User: The target is an archaeal Rpo11, a subunit of DNA-directed RNA polymerase: MKVKVVENKTNELKVELDDSTICEALRKELWEDKALVQASYSRKHPIENPILLIQTEGKSAKKALQDAVARLEKKNDEFAKALKAAVK
The starting design is a nanobody: QVQLVESGGGLVQAGGSLRLSCAASGSISSINSMGWYRQAPGKQRELVAAIGRLGTPFYADSVKGRFTISRDNAKNTVYLQMNSLKPGDTAVYYCNLLEKSDDYRAEYWGQGTQVTVSS

Folding the sequences together gives this model.
């Protein structure tokens, strides 16, 4: 998976992702953060990678994205543990 | 449940101005952010402007210097002042609202208001 930073301002981050599923998961997870102003994504053309836009206040956009990634990692670990116990 | 009602759209000549309003009503606990998106025929909906809980505004590059977003927290209303309008600003404009508390989030959208800018 590749991540390309398109814009990197303290409170506004734009990142290009090569996976639409990860992009939507990150957008939903970002909306859990009180510091979030907006999280959205778009493509100029249907075959192009999505660009995730992150706007924040009271916390940097980078920190908000890092926190969202950390929460998703935790959710994935919890699922893996639960699945292992369920499939014995 | 929250309802959003947009108003202020219409037909205007290039160079003109319009002011959009979006009033939120219903059972509102906490508004985290409000914003405006627009969608022209055959294009994806795009963020135009947003304003956070602390009043921090954000603008798309295409509207910077021409549009101003503001909110009136007492009225749960967001405004978009659109100056120096161009034909490329023609679109349906949608208001959105993020409601967020400790264990709760909800995203609400208005039904949209048409803005048409003639040359």
């Amino acid at each position: 998976m590749k991540v390309k930073v398109v814009e990197n301002k303290t409170n506004e981050l734009k990142v290009e992702l090569d996976d639409s599923t990860i992009c939507e998961a990150l957008r939903k997870e970002l909306w859990e953060d009180k510091a979030l102003v907006q999280a959205s994504y778009s493509r100029k053309h249907p075959i192009e990678n999505p660009i995730l836009l992150i706007q924040t206040e009271g916390k940097s956009a980078k920190k908000a994205l890092q926190d969202a990634v950390a929460r998703l990692e935790k959710k994935n670990d919890e699922f893996a543990k639960a699945l292992k116990a369920a499939v014995k | 449940q929250v309802q959003l009602v947009e108003s202020g759209g219409g037909l205007v000549q290039a160079g003109g101005s319009l002011r959009l309003s979006c009033a939120a009503s219903g059972s509102i606990s906490s508004i985290n952010s409000m914003g405006w998106y627009r969608q022209a025929p055959g294009k994806q909906r795009e963020l135009v402007a947003a304003i956070g809980r602390l009043g921090t505004p954000f603008y798309a590059d295409s509207v910077k210097g021409r549009f101003t977003i503001s909110r009136d927290n007492a009225k749960n209303t967001v405004y978009l002042q659109m100056n120096s309008l161009k034909p490329g600003d023609t679109a349906v404009y949608y208001c959105n609202l993020l409601e967020k508390s400790d264990d709760y989030r909800a995203e609400y959208w208005g039904q949209g208001t048409q803005v048409t800018v003639s040359s």
How does it sit?

Advisor: The structures and binding changes here come from a computer model assessing predicted interfaces, not from measurement. Numbering runs sequentially along each chain, without an antibody scheme.

The binder's CDR3 loop lies against the target's helical Arg27, Trp31 and Glu32. CDR1 meets the target's Lys34, Leu36 and Val37, while CDR2 reaches its Glu57. The binder's Tyr37, Leu47, Ala50 and Asn96 surround the target's Gln38, on a strand. This design is the first incumbent, the best so far, against which a mutant is judged.

User: The binder's Ile51, in CDR2, only grazes the target's Val37. Does swapping Ile51 to Val favour binding or disfavour it?

Advisor: Neither, the model suggests. Valine grazes the same residue, and the binder's Tyr37 picks up the target's Ser40. One branched hydrophobic side chain apparently stands in for another.

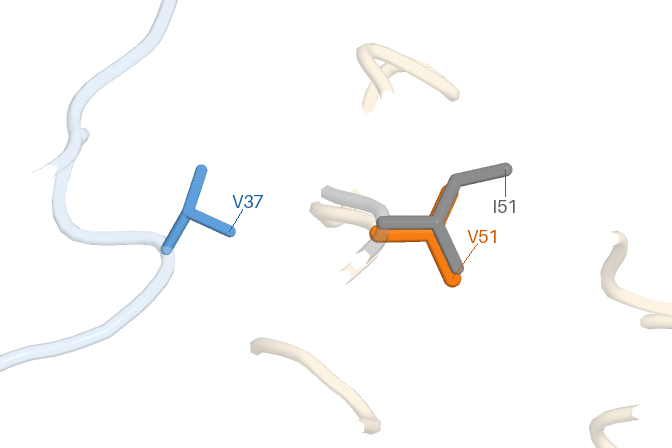
Ile51 to Val beside the target's Val37, with the old side chain gray, the new one orange and target residues blue. The close-ups each come from a single predicted structure, whose polar contacts are dashed; only those that persist from model to model count as bonds in the text.

User: In CDR1, Asn32 rests on the target's Lys34 and hydrogen-bonds to the backbone of Lys34 and Leu36. With Asn32 to Asp, is binding tightened or loosened?

Advisor: Seemingly neither, as modelled. Aspartate keeps no steady contact, though the binder's Tyr37 and Gln44 gain packing. Asparagine's bonds may be dispensable or offset by those gains.

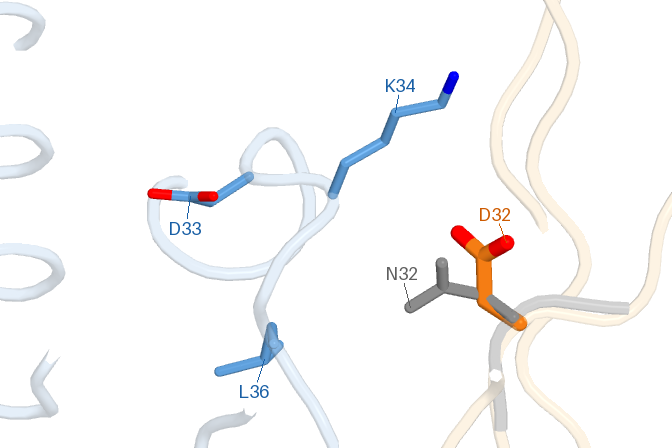
Asn32 to Asp, with the target's Asp33, Lys34 and Leu36.

User: CDR3's Arg105 lies on the target's Trp31 and forms a salt bridge with its Glu32. Would Arg105 to Trp make a stronger or weaker binder?

Advisor: Neither; predicted binding is comparable. Tryptophan still covers Trp31 and hydrogen-bonds to Glu32, so a positive charge seems unnecessary here.

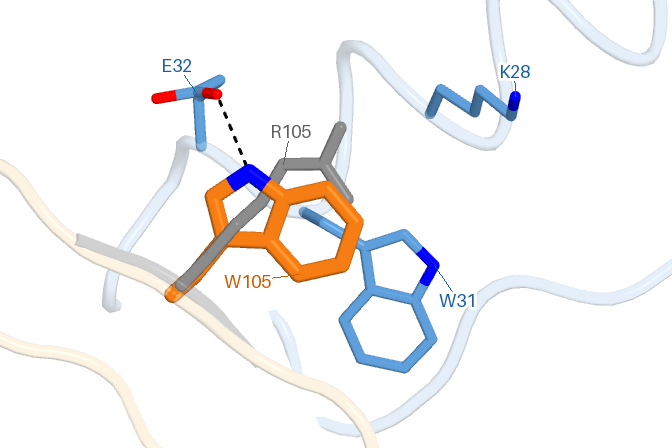
Arg105 to Trp, with the target's Lys28, Trp31 and Glu32.

User: Asp102, also in CDR3, just brushes the target's Lys34. Does the Asp102 to Tyr mutant bind more tightly than the incumbent?

Advisor: No, about as tightly, by prediction. Tyrosine finds no lasting partner, so the position probably lies at the interface's fringe.

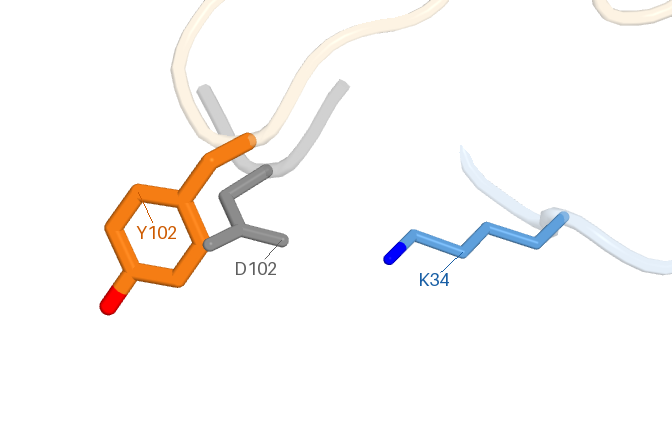
Asp102 to Tyr near the target's Lys34.

User: CDR1's Ser33 sits against the target's Val37 and hydrogen-bonds to its backbone. Does Ser33 to Arg enhance affinity?

Advisor: No, predicted affinity is diminished. The model cannot place this mutant reliably. Serine bonds to the backbone at close range, where a long, charged side chain probably lacks room.

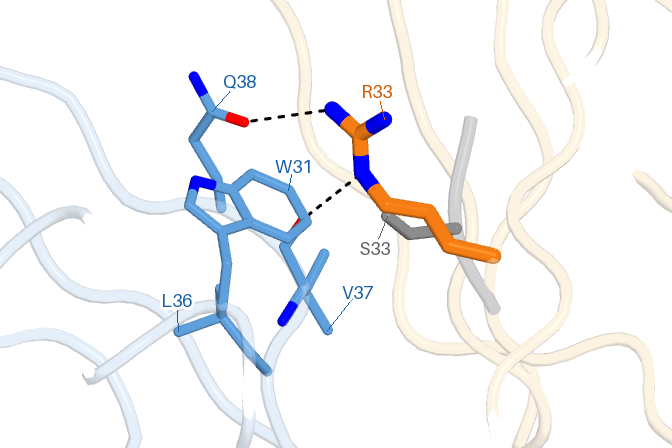
Ser33 to Arg, with the target's Trp31, Leu36, Val37 and Gln38.

User: CDR2's Arg53 hydrogen-bonds through its backbone to the target's Glu57. How would Arg53 to Pro change engagement?

Advisor: It leaves modelled engagement about unchanged. Proline has no backbone NH to donate and only skims Glu57, but the binder's Gly55 now makes a backbone bond there, perhaps compensating. The starting design remains the incumbent.

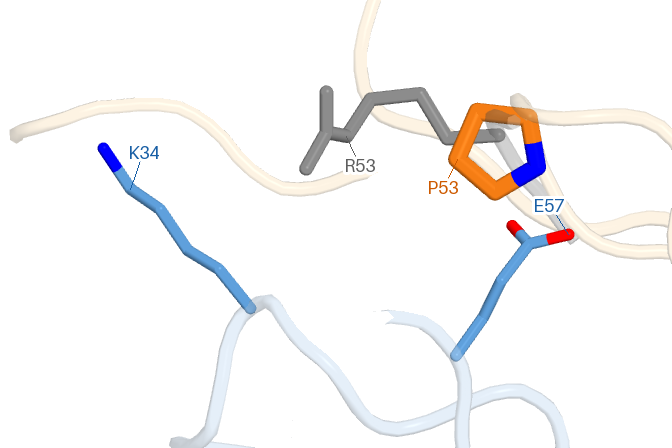
Arg53 to Pro, with the target's Lys34 and Glu57.

User: Gly35, in CDR1, hardly reaches the target's Gln38. Does Gly35 to Ser favour binding or disfavour it?

Advisor: It strongly favours predicted binding, and this mutant becomes the incumbent. Serine hydrogen-bonds to Gln38, while the binder's Ala50 loses its packing there and Ile31 settles against the target's Lys34. The small hydroxyl probably fills a gap and gives the glutamine's amide another partner.

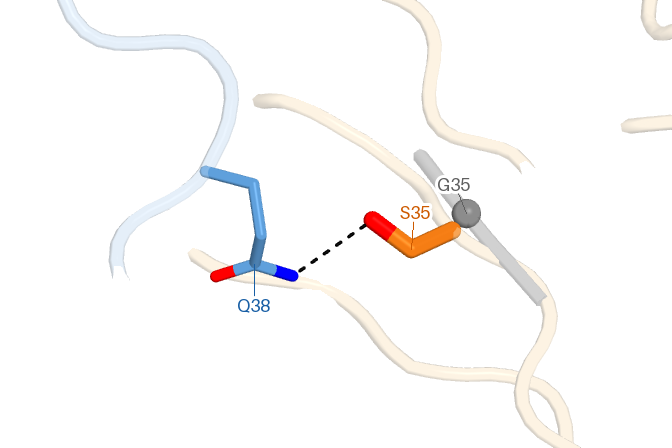
Gly35 to Ser beside the target's Gln38.

User: CDR1's Ile31 now touches the target's Lys34. The binder's Arg105 contacts the target's Lys28, Trp31 and Glu32, but also lies near its like-charged Lys75. With Ile31 to Ser and Arg105 to Pro together, is binding tightened or loosened?

Advisor: Tightened, by the look of the prediction, and both swaps carry forward. Serine still touches Lys34, and proline keeps only Trp31. The binder's Ser101 gains a backbone-to-backbone bond with Trp31, and its Lys100 trades packing on the target's Glu32 for packing and a backbone bond at Leu36. Proline may stiffen the loop and relieve repulsion, but neither swap can be credited alone.

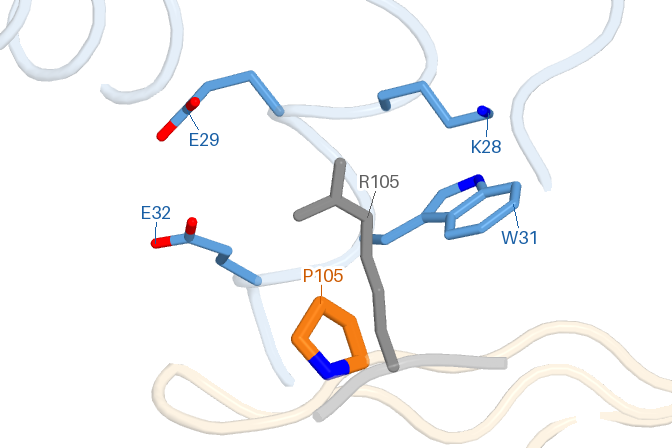
Arg105 to Pro, with the target's Lys28, Glu29, Trp31 and Glu32.

User: The binder's Ser33 still holds the target's Val37 by packing and a backbone bond. Would Ser33 to Tyr give a stronger or weaker binder?

Advisor: Much weaker, as computed, with no dependable docking arrangement. Tyrosine keeps a hydroxyl but carries it on a large ring. As with arginine, bulk is the likely problem.

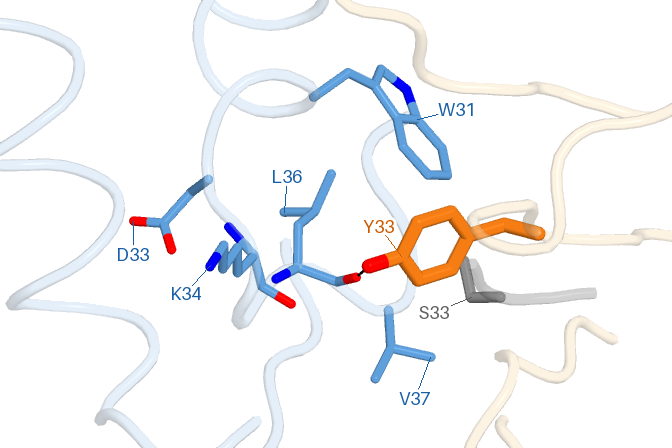
Ser33 to Tyr, with the target's Trp31, Asp33, Lys34, Leu36 and Val37.

User: CDR2's Leu54 leans on the target's Glu57 and bonds to it through the backbone. CDR3's Glu107 forms a salt bridge with the target's Arg27 and touches its Trp31. Does a mutant with Leu54 to Tyr and Glu107 to Leu bind more tightly than the incumbent?

Advisor: No, far less tightly in the model, which settles on no convincing complex. Leucine cannot make the salt bridge, and tyrosine may crowd Glu57, but their effects cannot be separated.

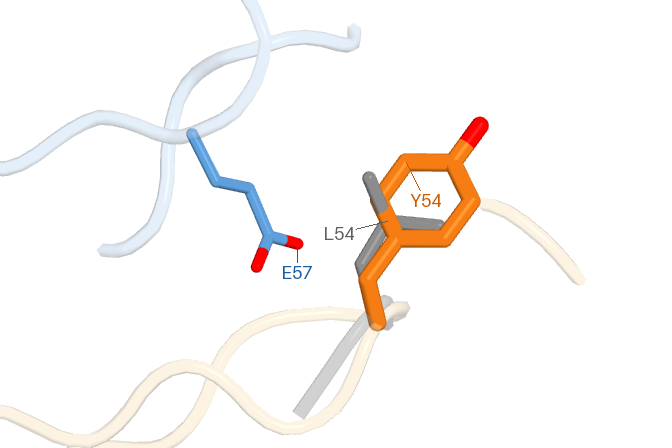
Leu54 to Tyr near the target's Glu57, with the mutant laid onto the earlier design's pose.

User: CDR3's Leu98 nestles against the target's Trp31. Does Leu98 to Gln enhance affinity?

Advisor: No, expected affinity is greatly diminished. Glutamine still reaches Trp31, but the binder's Ser35 and Asn96 both lose their hydrogen bonds to the target's Gln38. Leucine's hydrophobic shape may seat the binder so those bonds can form.

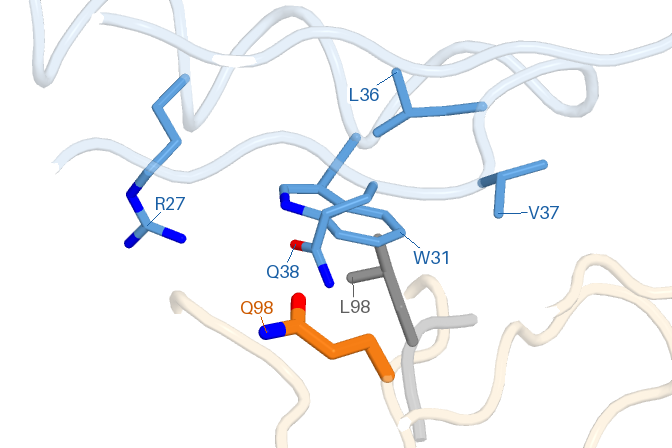
Leu98 to Gln, with the target's Arg27, Trp31, Leu36, Val37 and Gln38.

User: The binder's Glu107 pairs with the target's Arg27 and lies against its Trp31. How would Glu107 to Tyr alone change engagement?

Advisor: It weakens predicted engagement. Tyrosine keeps the Trp31 packing, but the salt bridge goes, as does the backbone bond from the binder's Ser101 to Trp31. Packing apparently cannot replace the charge pair, which also fits the mutant carrying leucine here.

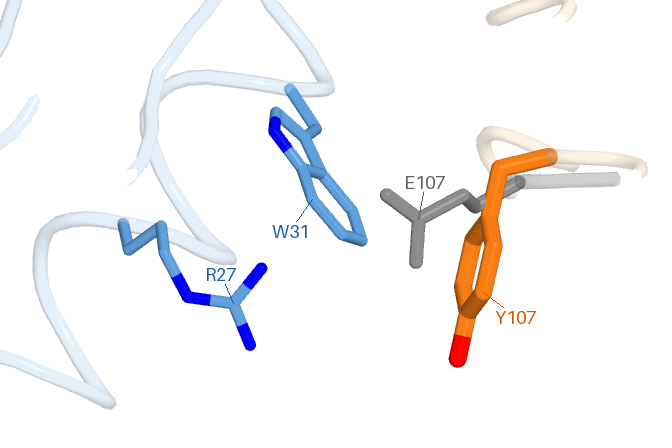
Glu107 to Tyr, with the target's Arg27 and Trp31.

User: The binder's Ile51 makes only glancing contact with the target's Val37. Does Ile51 to Ser favour binding or disfavour it?

Advisor: It heavily disfavours computed binding, leaving the binder's placement uncertain. So faint a contact does not explain that. This position usually points into a nanobody's core, so valine may support CDR2 where small, polar serine cannot.

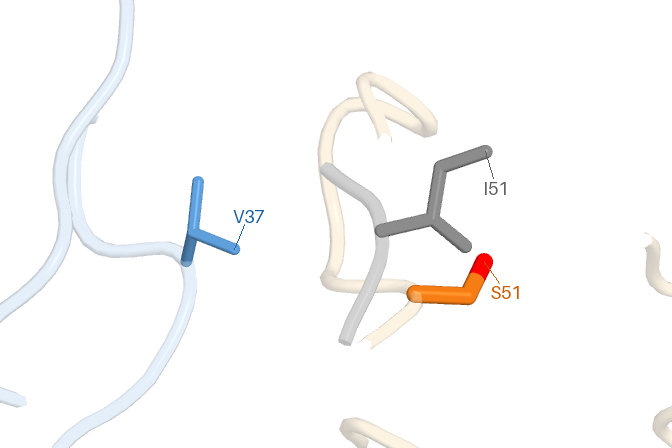
Ile51 to Ser near the target's Val37.

User: CDR2's Phe58 spreads across the target's Asn11, Glu12, Val37 and Gln55. With Phe58 to His, is binding tightened or loosened?

Advisor: Tightened, going by the model, making this the new incumbent. Histidine gives up Glu12, keeps the other packing and hydrogen-bonds to the backbone of the target's Thr56. A flat ring with polar nitrogens probably suits this largely polar patch better.

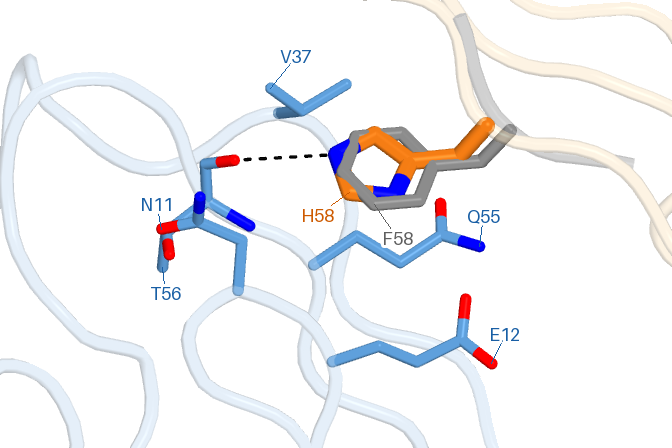
Phe58 to His, with the target's Asn11, Glu12, Val37, Gln55 and Thr56.

User: The binder's Ile51 still scarcely meets the target's Val37. Would Ile51 to Asn give a stronger or weaker binder?

Advisor: Far weaker, by prediction, and no trustworthy complex emerges. Asparagine is closer to isoleucine in size than serine is, so lost hydrophobicity looks like the shared cause.

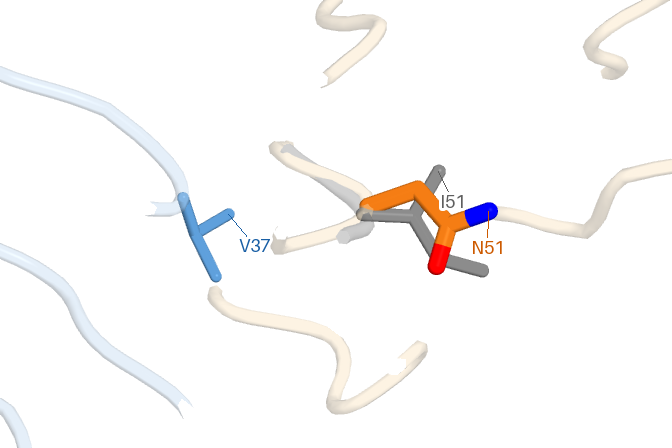
Ile51 to Asn near the target's Val37, with the mutant laid onto the earlier design's pose.

User: CDR2's Gly52 skims the target's Val37 and Glu57, while the binder's Leu54 packs and backbone-bonds against Glu57. Does a mutant with Gly52 to Lys and Leu54 to Arg bind more tightly than the incumbent?

Advisor: No, it is predicted to bind much less tightly, with no clear position on the target. Positive charges might seem to suit Glu57, but long side chains could disrupt the loop's close backbone approach. Either swap, or both, could be responsible.

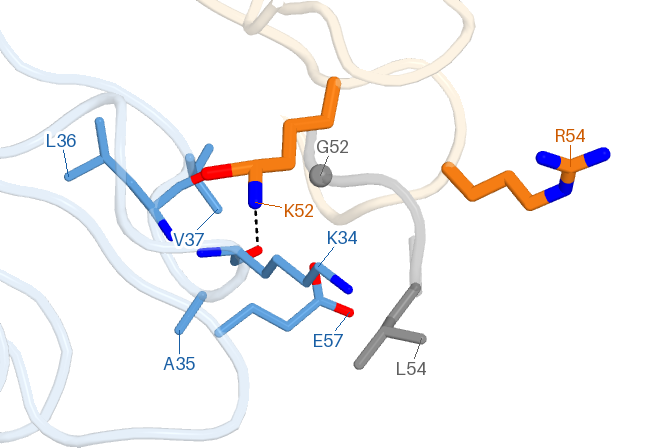
Gly52 to Lys and Leu54 to Arg, with the target's Lys34, Ala35, Leu36, Val37 and Glu57.

User: The binder's Leu98 rests on the target's Trp31. Does Leu98 to Phe enhance affinity?

Advisor: No, modelled affinity is sharply diminished. The ring touches Trp31, but the binder's Leu47 and Asn96 lose the target's Gln38, and its Ser31 loses Lys34. Hydrophobicity alone seems insufficient; the larger ring may push neighbouring contacts apart.

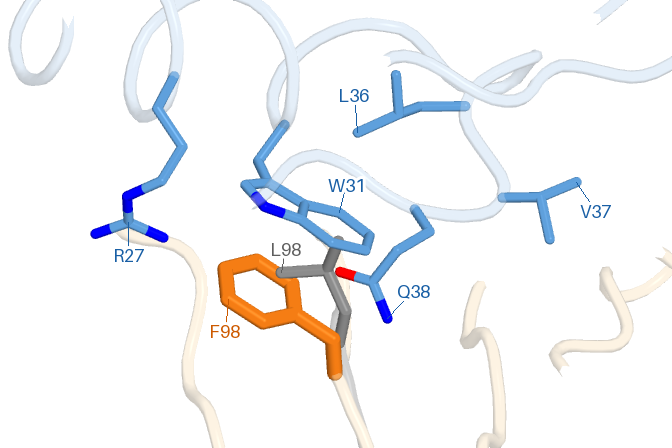
Leu98 to Phe, with the target's Arg27, Trp31, Leu36, Val37 and Gln38.

User: With the binder's Leu98 on the target's Trp31, its Asp102 now lightly touches the target's Glu32. How would Leu98 to Arg with Asp102 to Gln change engagement?

Advisor: The pair greatly weakens predicted engagement. Glutamine hydrogen-bonds to Glu32, and arginine keeps Trp31 but brings positive charge near the target's Arg27. The binder's Ser35 and Asn96 lose the target's Gln38, and its Ser31 loses Lys34. This resembles the other Leu98 mutants, casting suspicion on arginine without isolating it.

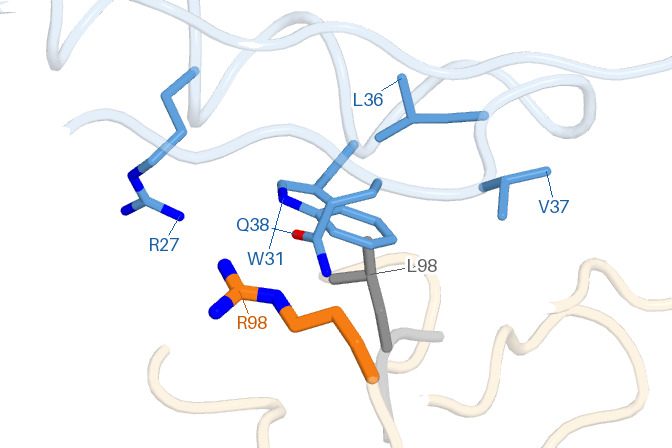
Leu98 to Arg, with the target's Arg27, Trp31, Leu36, Val37 and Gln38.

User: Which design is best overall?

Advisor: The one carrying Ile31 to Ser, Gly35 to Ser, Phe58 to His and Arg105 to Pro. It is predicted to bind far better than the start, with a confidently modelled interface: QVQLVESGGGLVQAGGSLRLSCAASGSISSSNSMSWYRQAPGKQRELVAAIGRLGTPHYADSVKGRFTISRDNAKNTVYLQMNSLKPGDTAVYYCNLLEKSDDYPAEYWGQGTQVTVSS

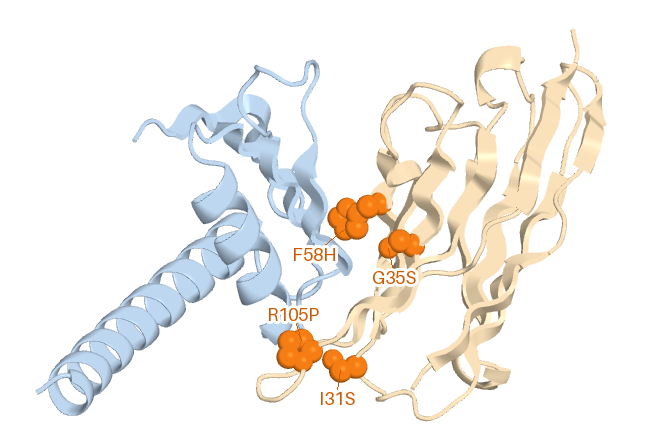
The final complex, with the target pale blue, the binder pale orange and side chains that differ from the start as orange spheres.

User: What does this target want from a binder?

Advisor: The predictions favour hydrogen-bonding partners around the target's Gln38, supplied by the binder's Ser35, Tyr37 and Asn96. They favour leucine at binder position 98 against the target's Trp31, and an acid at 107 facing its Arg27. Binder position 33 suits a small residue beside the target's Val37, and 58 a polar ring that reaches the backbone of its Thr56. Serine at binder position 31 and proline at 105 are favoured as a pair.

They argue against bulk at binder position 33, polar residues at 51, reshaping Leu98 and removing the charge at 107. Enlarging the CDR2 residues facing the target's Glu57 also looks risky, though that evidence comes only from paired swaps.